# Substitutions in a minibinder against a cohesin domain-containing protein

The target is a cohesin domain-containing protein.

Target sequence: MRPVRVTVTGVDVSAPIPIDQYLNPTNVGLGVDILTGTATYTVEHTFDDVFDENFNPATATWFPHPTLQGQVADADGNYAFPPTAVRLNVTVSSGGDVRLNLIQAGAID

Starting minibinder: SDEKSLADLRRTLEKYKENEEYYDSDFYYEQALKIIEADIEKVGKKRGKDSELYKQFVELYDEWKAFYEEWKKKKANQ

Co-folded model of the target and the binder:
């Protein structure tokens, strides 16, 4: 899968980014940049089926990334297990634009 | 800008008030207060403590702290 980038302005959550659960081995690279201002953010993941017609990100179960939670600076991490989707959650913002870069290497690198 | 920062922090507080079940950790409130404290110091040095913007940031800090204290009381009773 090509790199995915999402940017959140202010206090908000990004759209869910589906993870390719059939890539082997699972290794999802994560990089978060605070582009402007200051912000506190958490990368979140779900195991709920994001392709279900009844899926609603507002009521789905989201878990915080173990190290990319409550971050206040640029940081990186990974998932070595296959969640269904990942999102960026900006929980405090003072003029913040925060970008999540998500990379899941495939057979073509 | 400082004005965008103030607006963002006000909107953050409103989201917390509307979604207390979601923002269910001391950590969120403590980070917010730290950010506002930094903004107060910055605005105070840049514009002076008599500026209207400085007073607005201080007022917002007090609002956040009062809400956090009430939220803590609710959690302690659970």
């Amino acid at each position: 899968m090509r790199p995915v980038r999402v940017t959140v302005t202010g206090v908000d959550v990004s759209a869910p980014i589906p993870i390719d659960q059939y890539l082997n081995p699972t290794n999802v690279g994560l990089g978060v940049d605070i582009l402007t201002g200051t912000a506190t953010y958490t990368v979140e993941h779900t195991f709920d089926d994001v392709f279900d017609e009844n899926f609603n990100p507002a009521t789905a179960t989201w878990f915080p990334h173990p190290t990319l939670q409550g971050q206040v600076a640029d940081a990186d991490g990974n998932y070595a297990f296959p969640p269904t989707a990942v999102r960026l959650n900006v929980t405090v913002s003072s003029g913040g634009d925060v970008r999540l870069n998500l990379i899941q290497a495939g057979a073509i690198d | 800008s400082d004005e965008k920062s103030l607006a963002d922090l006000r909107r953050t507080l409103e989201k917390y008030k509307e979604n207390e079940e979601y923002y269910d950790s001391d950590f969120y409130y403590e980070q917010a207060l730290k950010i506002i404290e930094a903004d107060i110091e910055k605005v105070g040095k840049k514009r002076g403590k008599d500026s209207e913007l400085y007073k607005q940031f201080v007022e917002l800090y007090d609002e956040w702290k009062a809400f956090y204290e009430e939220w803590k009381k609710k959690k302690a009773n659970q």

All structures and changes in binding described here are computed predictions, not measurements.

## 1. E30->Q and I35->F

Together, E30->Q and I35->F are predicted to be advantageous. Both lie in the binder's second helix. I35 packs only against target V92, whereas F35 spreads across target T38, A39, V92 and S94, so the broad ring probably covers this strand surface better. Position 30 has no lasting target contact in either form. Elsewhere, binder D8 gains a hydrogen bond to the target G96 backbone, and binder A32 eases away from V92. This variant becomes the reference, the design on which further substitutions are made.

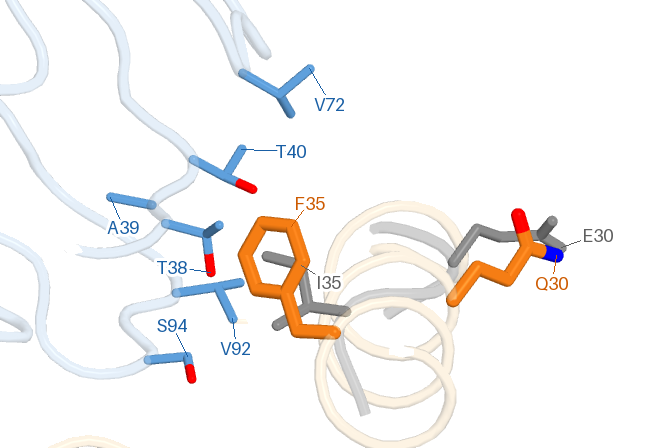
I35->F and E30->Q with target T38, A39, V92 and S94, showing old side chains in gray, new ones in orange and target residues in blue. Throughout, dashed lines are the polar contacts of just the one model drawn; the description keeps to bonds found in a majority of the models.

## 2. F27->Y and E63->Q

With F27->Y and E63->Q, predicted binding is stronger. F27, in the second helix, rests on target T40 and G70. Y27 gives up T40 but stays on G70 and hydrogen-bonds to its backbone, plausibly anchoring the ring to that loop through the added hydroxyl. Position 63, in the third helix, remains away from the interface. Both substitutions enter the reference.

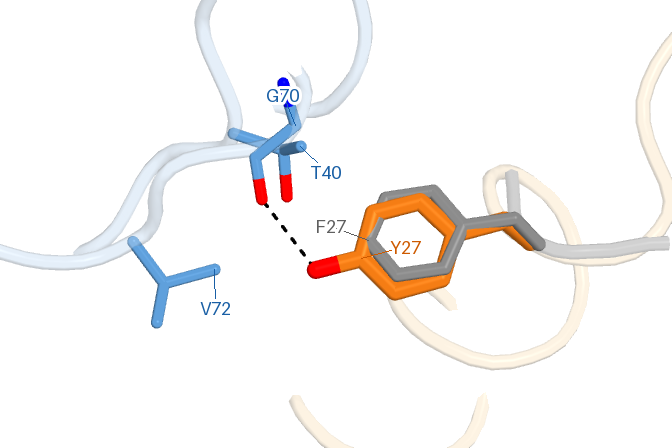
F27->Y with target T40, G70 and V72.

## 3. Y16->W and F35->I

Combining Y16->W with F35->I is predicted to be highly damaging. In the first helix, W16 preserves the tyrosine's hydrogen bond to the target T91 backbone and adds packing on V92. I35 retains target A39 and V92 but loses T38 and S94. Binder K4 also loses its salt bridge to target D97, and binder D8 its packing on S94 and G95. New contacts around target V92 and V72 apparently cannot compensate, and the reference stands.

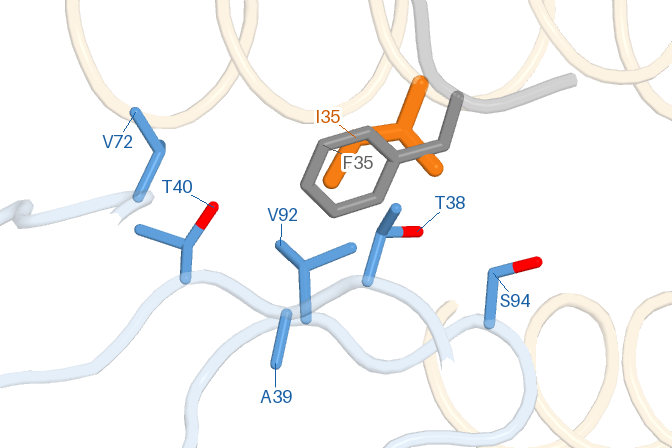
F35->I with target T38, A39, V92 and S94.

## 4. L9->P, Y27->R and F35->Y

The variant carrying L9->P, Y27->R and F35->Y is far less likely to bind, by the model. It has no reliable placement on the target, so its contacts are unknown. L9 normally lies against target S93 and S94, and proline may distort the first helix there. The rings that meet target G70 and V92 change too, leaving several possible causes.

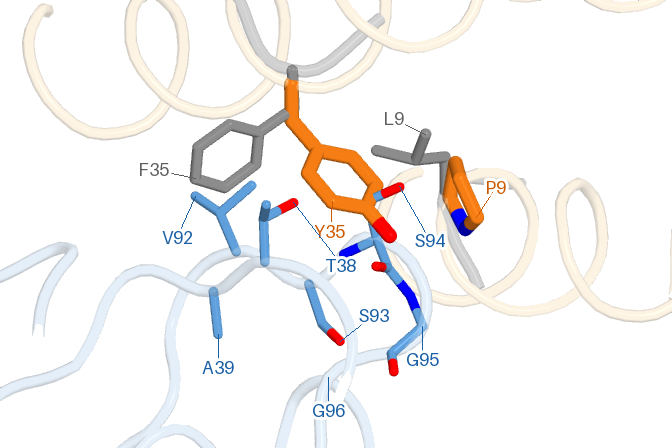
F35->Y and L9->P overlaid on the earlier pose, with target T38, A39, V92, S93 and S94.

## 5. A32->L and F35->Y

Predicted binding is much weaker with A32->L and F35->Y, and the model cannot settle on a complex. In the reference, A32 only grazes target V92, which F35 also covers. Leucine could crowd that spot, or the tyrosine hydroxyl could be buried without a partner.

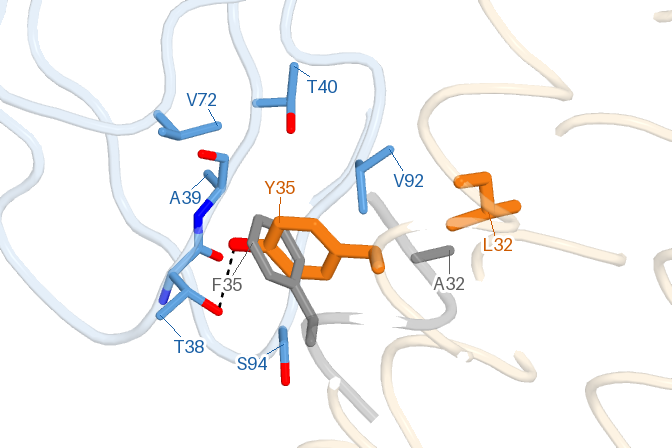
F35->Y and A32->L with target T38, A39, V92 and S94.

## 6. Y22->K and F35->R

Y22->K plus F35->R is predicted to be very harmful. The binder sits differently on the target. Its loop residue Y22 had hydrogen-bonded to target R87 and N89, whereas K22 forms a salt bridge with target D12 and a hydrogen bond to the V13 backbone. R35 leaves the patch around target V92 for F51. A charged side chain probably suits that largely nonpolar patch poorly.

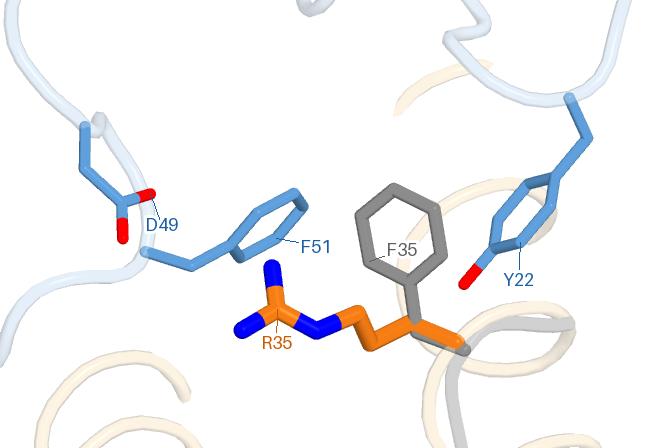
F35->R with target Y22, D49 and F51, the old binder overlaid on the new pose.

## 7. D8->N, Q31->M and D39->F

Introducing D8->N, Q31->M and D39->F greatly weakens predicted binding. No dependable complex emerges. Binder D8 normally hydrogen-bonds to target S93 and the backbone of G95 and G96, and asparagine lacks its charge and one acceptor oxygen. F39 cannot reproduce the hydrogen bond from D39 to target S94. Binder Q31 has only glancing contacts, making the aspartates the likelier losses.

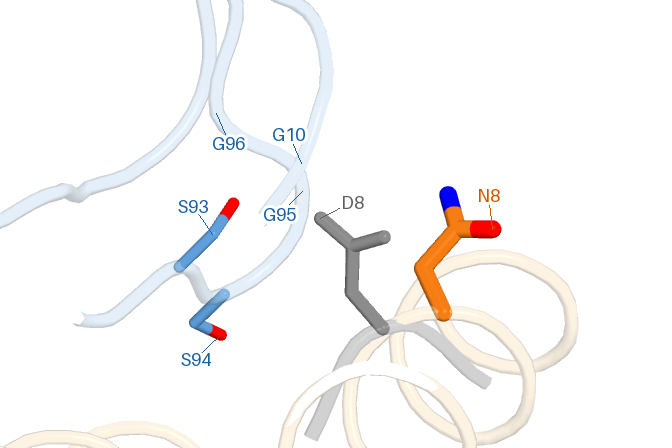
D8->N overlaid on the earlier pose, with target S93, S94, G95 and G96.

## 8. K4->E and Y27->K

The pair K4->E and Y27->K is predicted to be harmful. K4, early in the first helix, packs on target G95 and forms a salt bridge with D97. E4 hardly reaches G95 and carries the same charge as D97. K27 loses the tyrosine's hold on target G70, and binder L9 slips off target S93. Either substitution could explain the decline, and neither is kept.

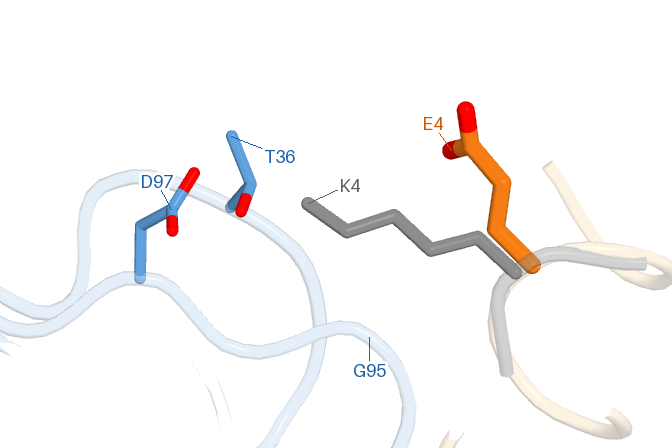
K4->E with target T36, G95 and D97.

## 9. S5->E and R11->K

By the model, S5->E with R11->K makes binding much less likely. The binder's position becomes uncertain. S5, in the first helix, packs against target S94 and hydrogen-bonds to it, while binder R11 only brushes target T9, G10 and V11. A long, charged glutamate may fit poorly so close to S94.

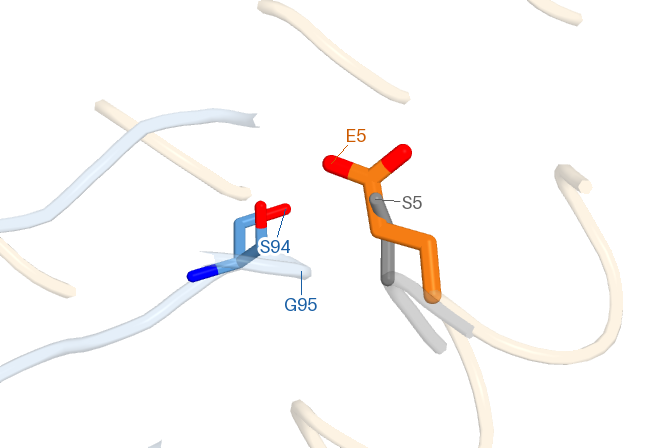
S5->E overlaid on the earlier pose, with target S94 and G95.

## 10. S5->N and Y27->F

S5->N and Y27->F together are predicted to be strongly damaging. N5 still packs on target S94 but lacks the serine's hydrogen bond. F27 returns to target T40 and G70, without a hydroxyl to engage the G70 backbone. Binder K4 also loses target G95 and D97, and binder L9 loses S93, suggesting a looser first helix. The reference is unchanged.

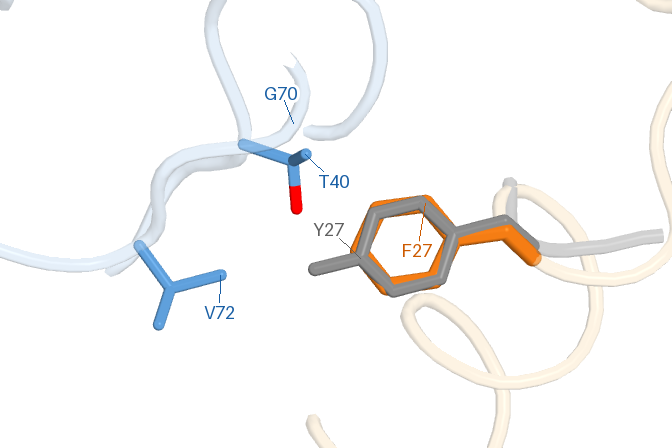
Y27->F with target T40, G70 and V72.

## 11. Y16->F and F35->L

For Y16->F with F35->L, predicted binding is far weaker, and no trustworthy arrangement is found. F16 lacks the hydroxyl that can bond to the target T91 backbone. L35 is hydrophobic but, like isoleucine, may cover too little of the surface around target V92.

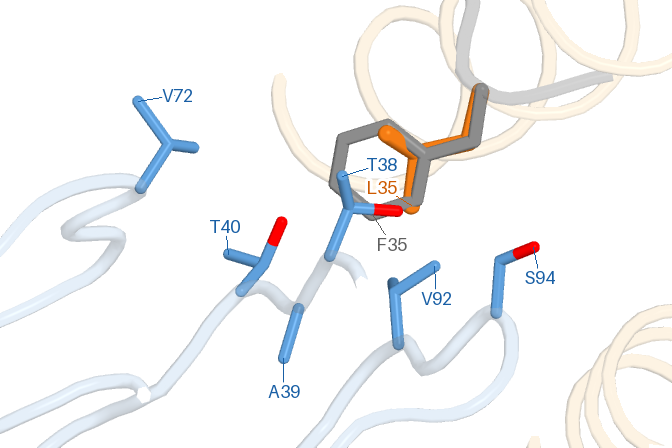
F35->L with target T38, A39, V92 and S94.

## 12. L9->S, R11->L and T12->S

Making L9->S, R11->L and T12->S is predicted to do substantial harm. The model cannot place this variant with confidence. All of these positions belong to the first helix, where L9 packs on target S93 and S94, T12 rests on target V11, and R11 is peripheral. The smaller serines probably remove useful packing and may destabilize the helix.

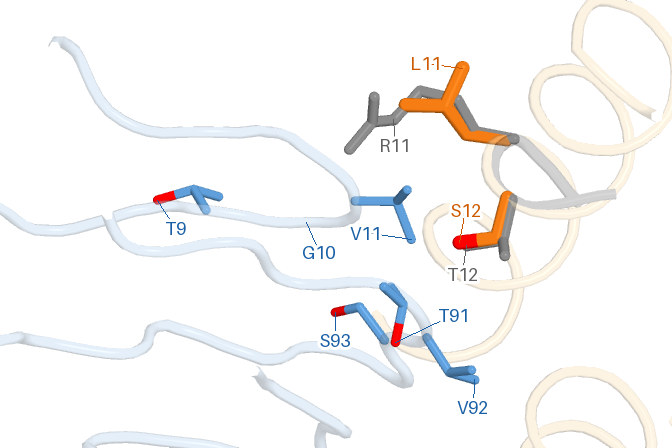
T12->S and R11->L overlaid on the earlier pose, with target T9, G10, V11 and V92.

## 13. K4->V, Y16->M and Y22->R

With K4->V, Y16->M and Y22->R, the binder is much less likely to bind, by the model. Its placement is unresolved. Valine cannot form a salt bridge with target D97, and methionine has no hydroxyl for the target T91 backbone. Arginine would bring positive charge toward target R87, where binder Y22 offers a hydrogen bond. Any of these could contribute.

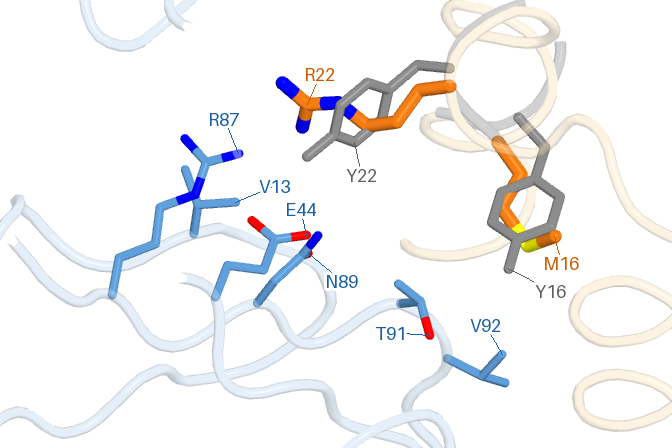
Y22->R and Y16->M overlaid on the earlier pose, with target R87, N89, T91 and V92.

## 14. R11->K and Q31->K

The substitutions R11->K and Q31->K leave predicted binding much weaker. Both original residues barely reach the target, whereas K11 packs on target V11 and K31 on target V72. Binder T12 also gains target V92, and binder Y22 bonds to target E44. However, binder D8 loses its packing on target S94 and G95 and its bond to the G96 backbone. That loss may matter, though the contacts do not clearly explain so large a drop.

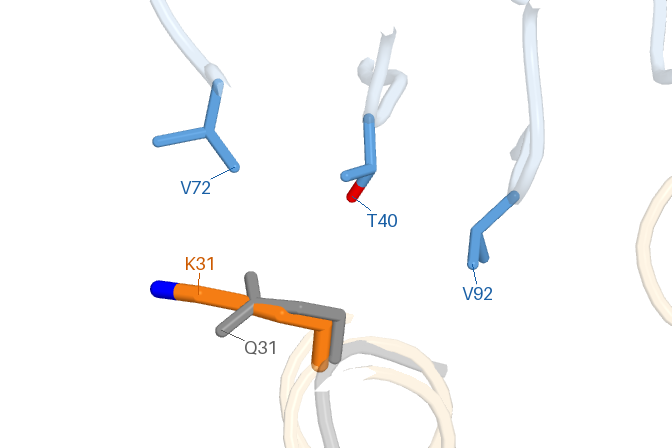
Q31->K with target T40, V72 and V92.

## 15. S5->F and F35->Q

S5->F alongside F35->Q is predicted to be severely damaging, with no convincing complex. Both positions normally touch target S94. A bulky ring at position 5 may not fit where serine does, and polar Q35 probably cannot replace the ring's packing on target A39 and V92.

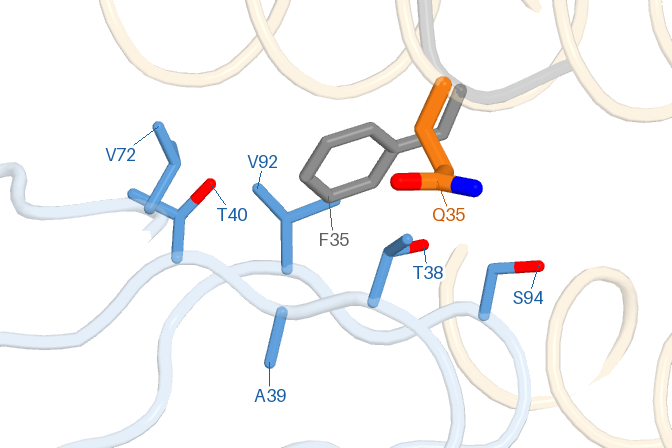
F35->Q overlaid on the earlier pose, with target T38, A39, V92 and S94.

## 16. S5->N, N19->D and F67->H

The combination of S5->N, N19->D and F67->H is predicted to be helpful. N5 keeps the packing on target S94 but not the serine's hydrogen bond. Loop position 19 and third-helix position 67 have no persistent target contact before or after, so the contacts do not explain the gain. S5->N also appears in variant 10, which suggests that the accompanying substitutions matter. This variant becomes the reference.

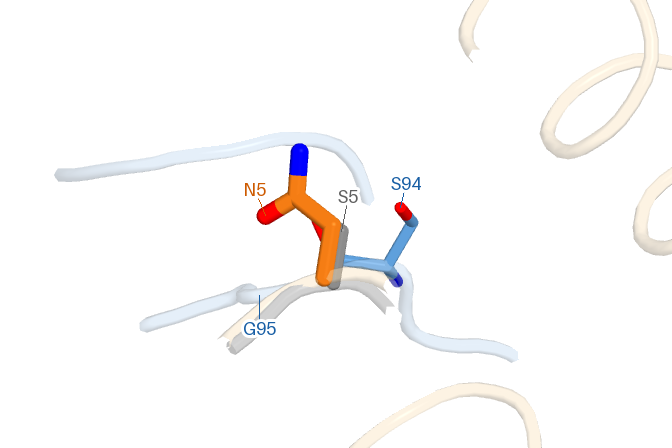
S5->N with target S94 and G95.

## 17. K4->E, D8->W and Y28->L

Predicted binding falls sharply with K4->E, D8->W and Y28->L. The model finds no secure position for the binder. E4 would put like charge near target D97, and bulky W8 cannot mimic the aspartate's bonds to target S93, G95 and G96. In the second helix, L28 removes the ring that rests on target T91.

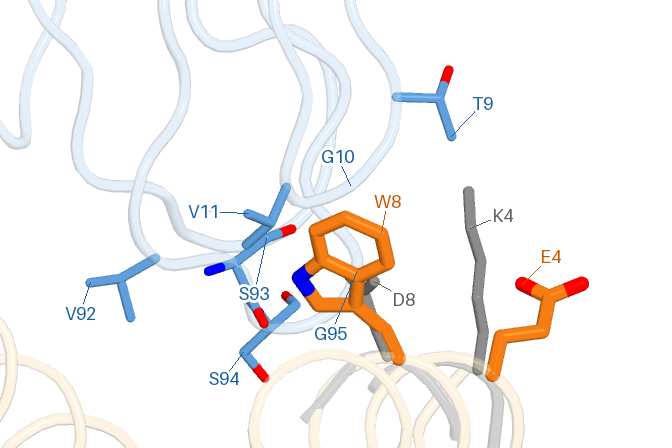
D8->W and K4->E overlaid on the earlier pose, with target S93, S94 and G95.

## 18. Y28->F and A32->Q

Y28->F with A32->Q is predicted to be very damaging. F28 keeps target T91 and adds V92, while Q32 packs on V92 and hydrogen-bonds to the target S93 backbone. Binder K15 gains a salt bridge with target D12, and binder N5 trades packing on target S94 for a hydrogen bond and contact with G95. Yet binder D8 loses its bond to S93, and binder K4 its packing on G95. The larger residue at 32 may displace the first helix. The reference stays.

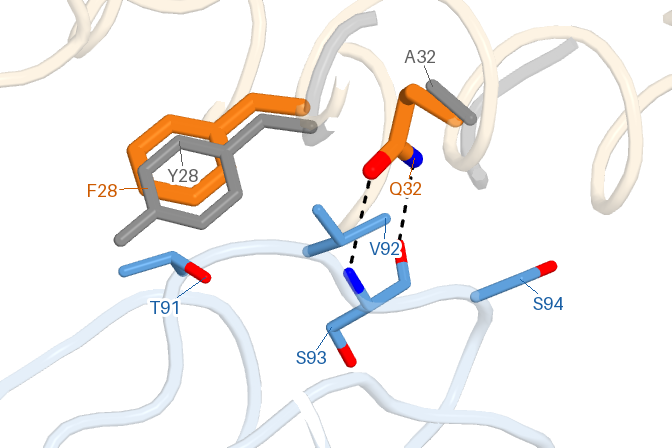
Y28->F and A32->Q with target T91, V92, S93 and S94.

## What the predictions favor

The best design is variant 16, which carries S5->N, N19->D, F27->Y, E30->Q, I35->F, E63->Q and F67->H. Its predicted binding is far stronger than the starting design's, and its interface is modelled with confidence.

Final sequence: SDEKNLADLRRTLEKYKEDEEYYDSDYYYQQALKFIEADIEKVGKKRGKDSELYKQFVELYDQWKAHYEEWKKKKANQ

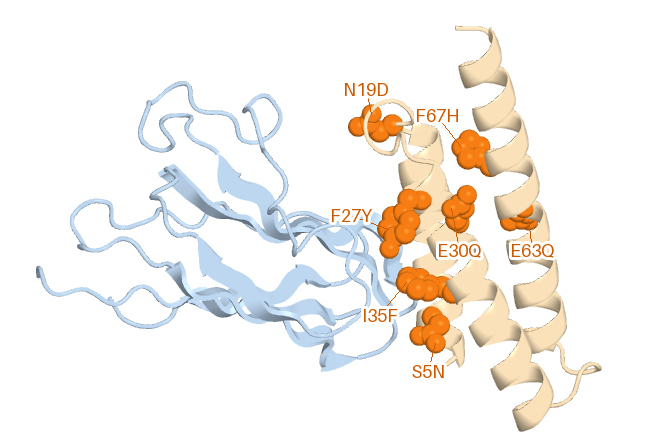
The final complex, with the target in pale blue, the binder in pale orange and side chains that differ from the start as orange spheres.

Because substitutions are always combined, individual preferences remain inferences. The predictions favor a binder that grips the target's T91 to D97 stretch with its first two helices. In the first, they favor a positive K4 for target D97, an acidic D8 for S93 and the G95 and G96 backbone, and a small, neutral, polar residue at 5 beside S94. Binder L9 supplies packing on S93 and S94, while T12 and K15 meet target V11.

The second helix does best with a nonpolar phenylalanine ring at 35 over target T38, A39, V92 and S94, a small alanine at 32, and D39 bonding to S94. Binder tyrosines complete the interface: Y16 bonds to the target T91 backbone, Y22 to N89 and Y27 to the G70 backbone, while Y23 and Y28 pack on T91.

The predictions argue against negative charge at binder position 4, loss of the aspartate at 8, proline in the first helix, bulk at 5 or 32, and smaller or more polar replacements for F35. They also discourage gaining contacts elsewhere at the expense of those made by binder K4 and D8.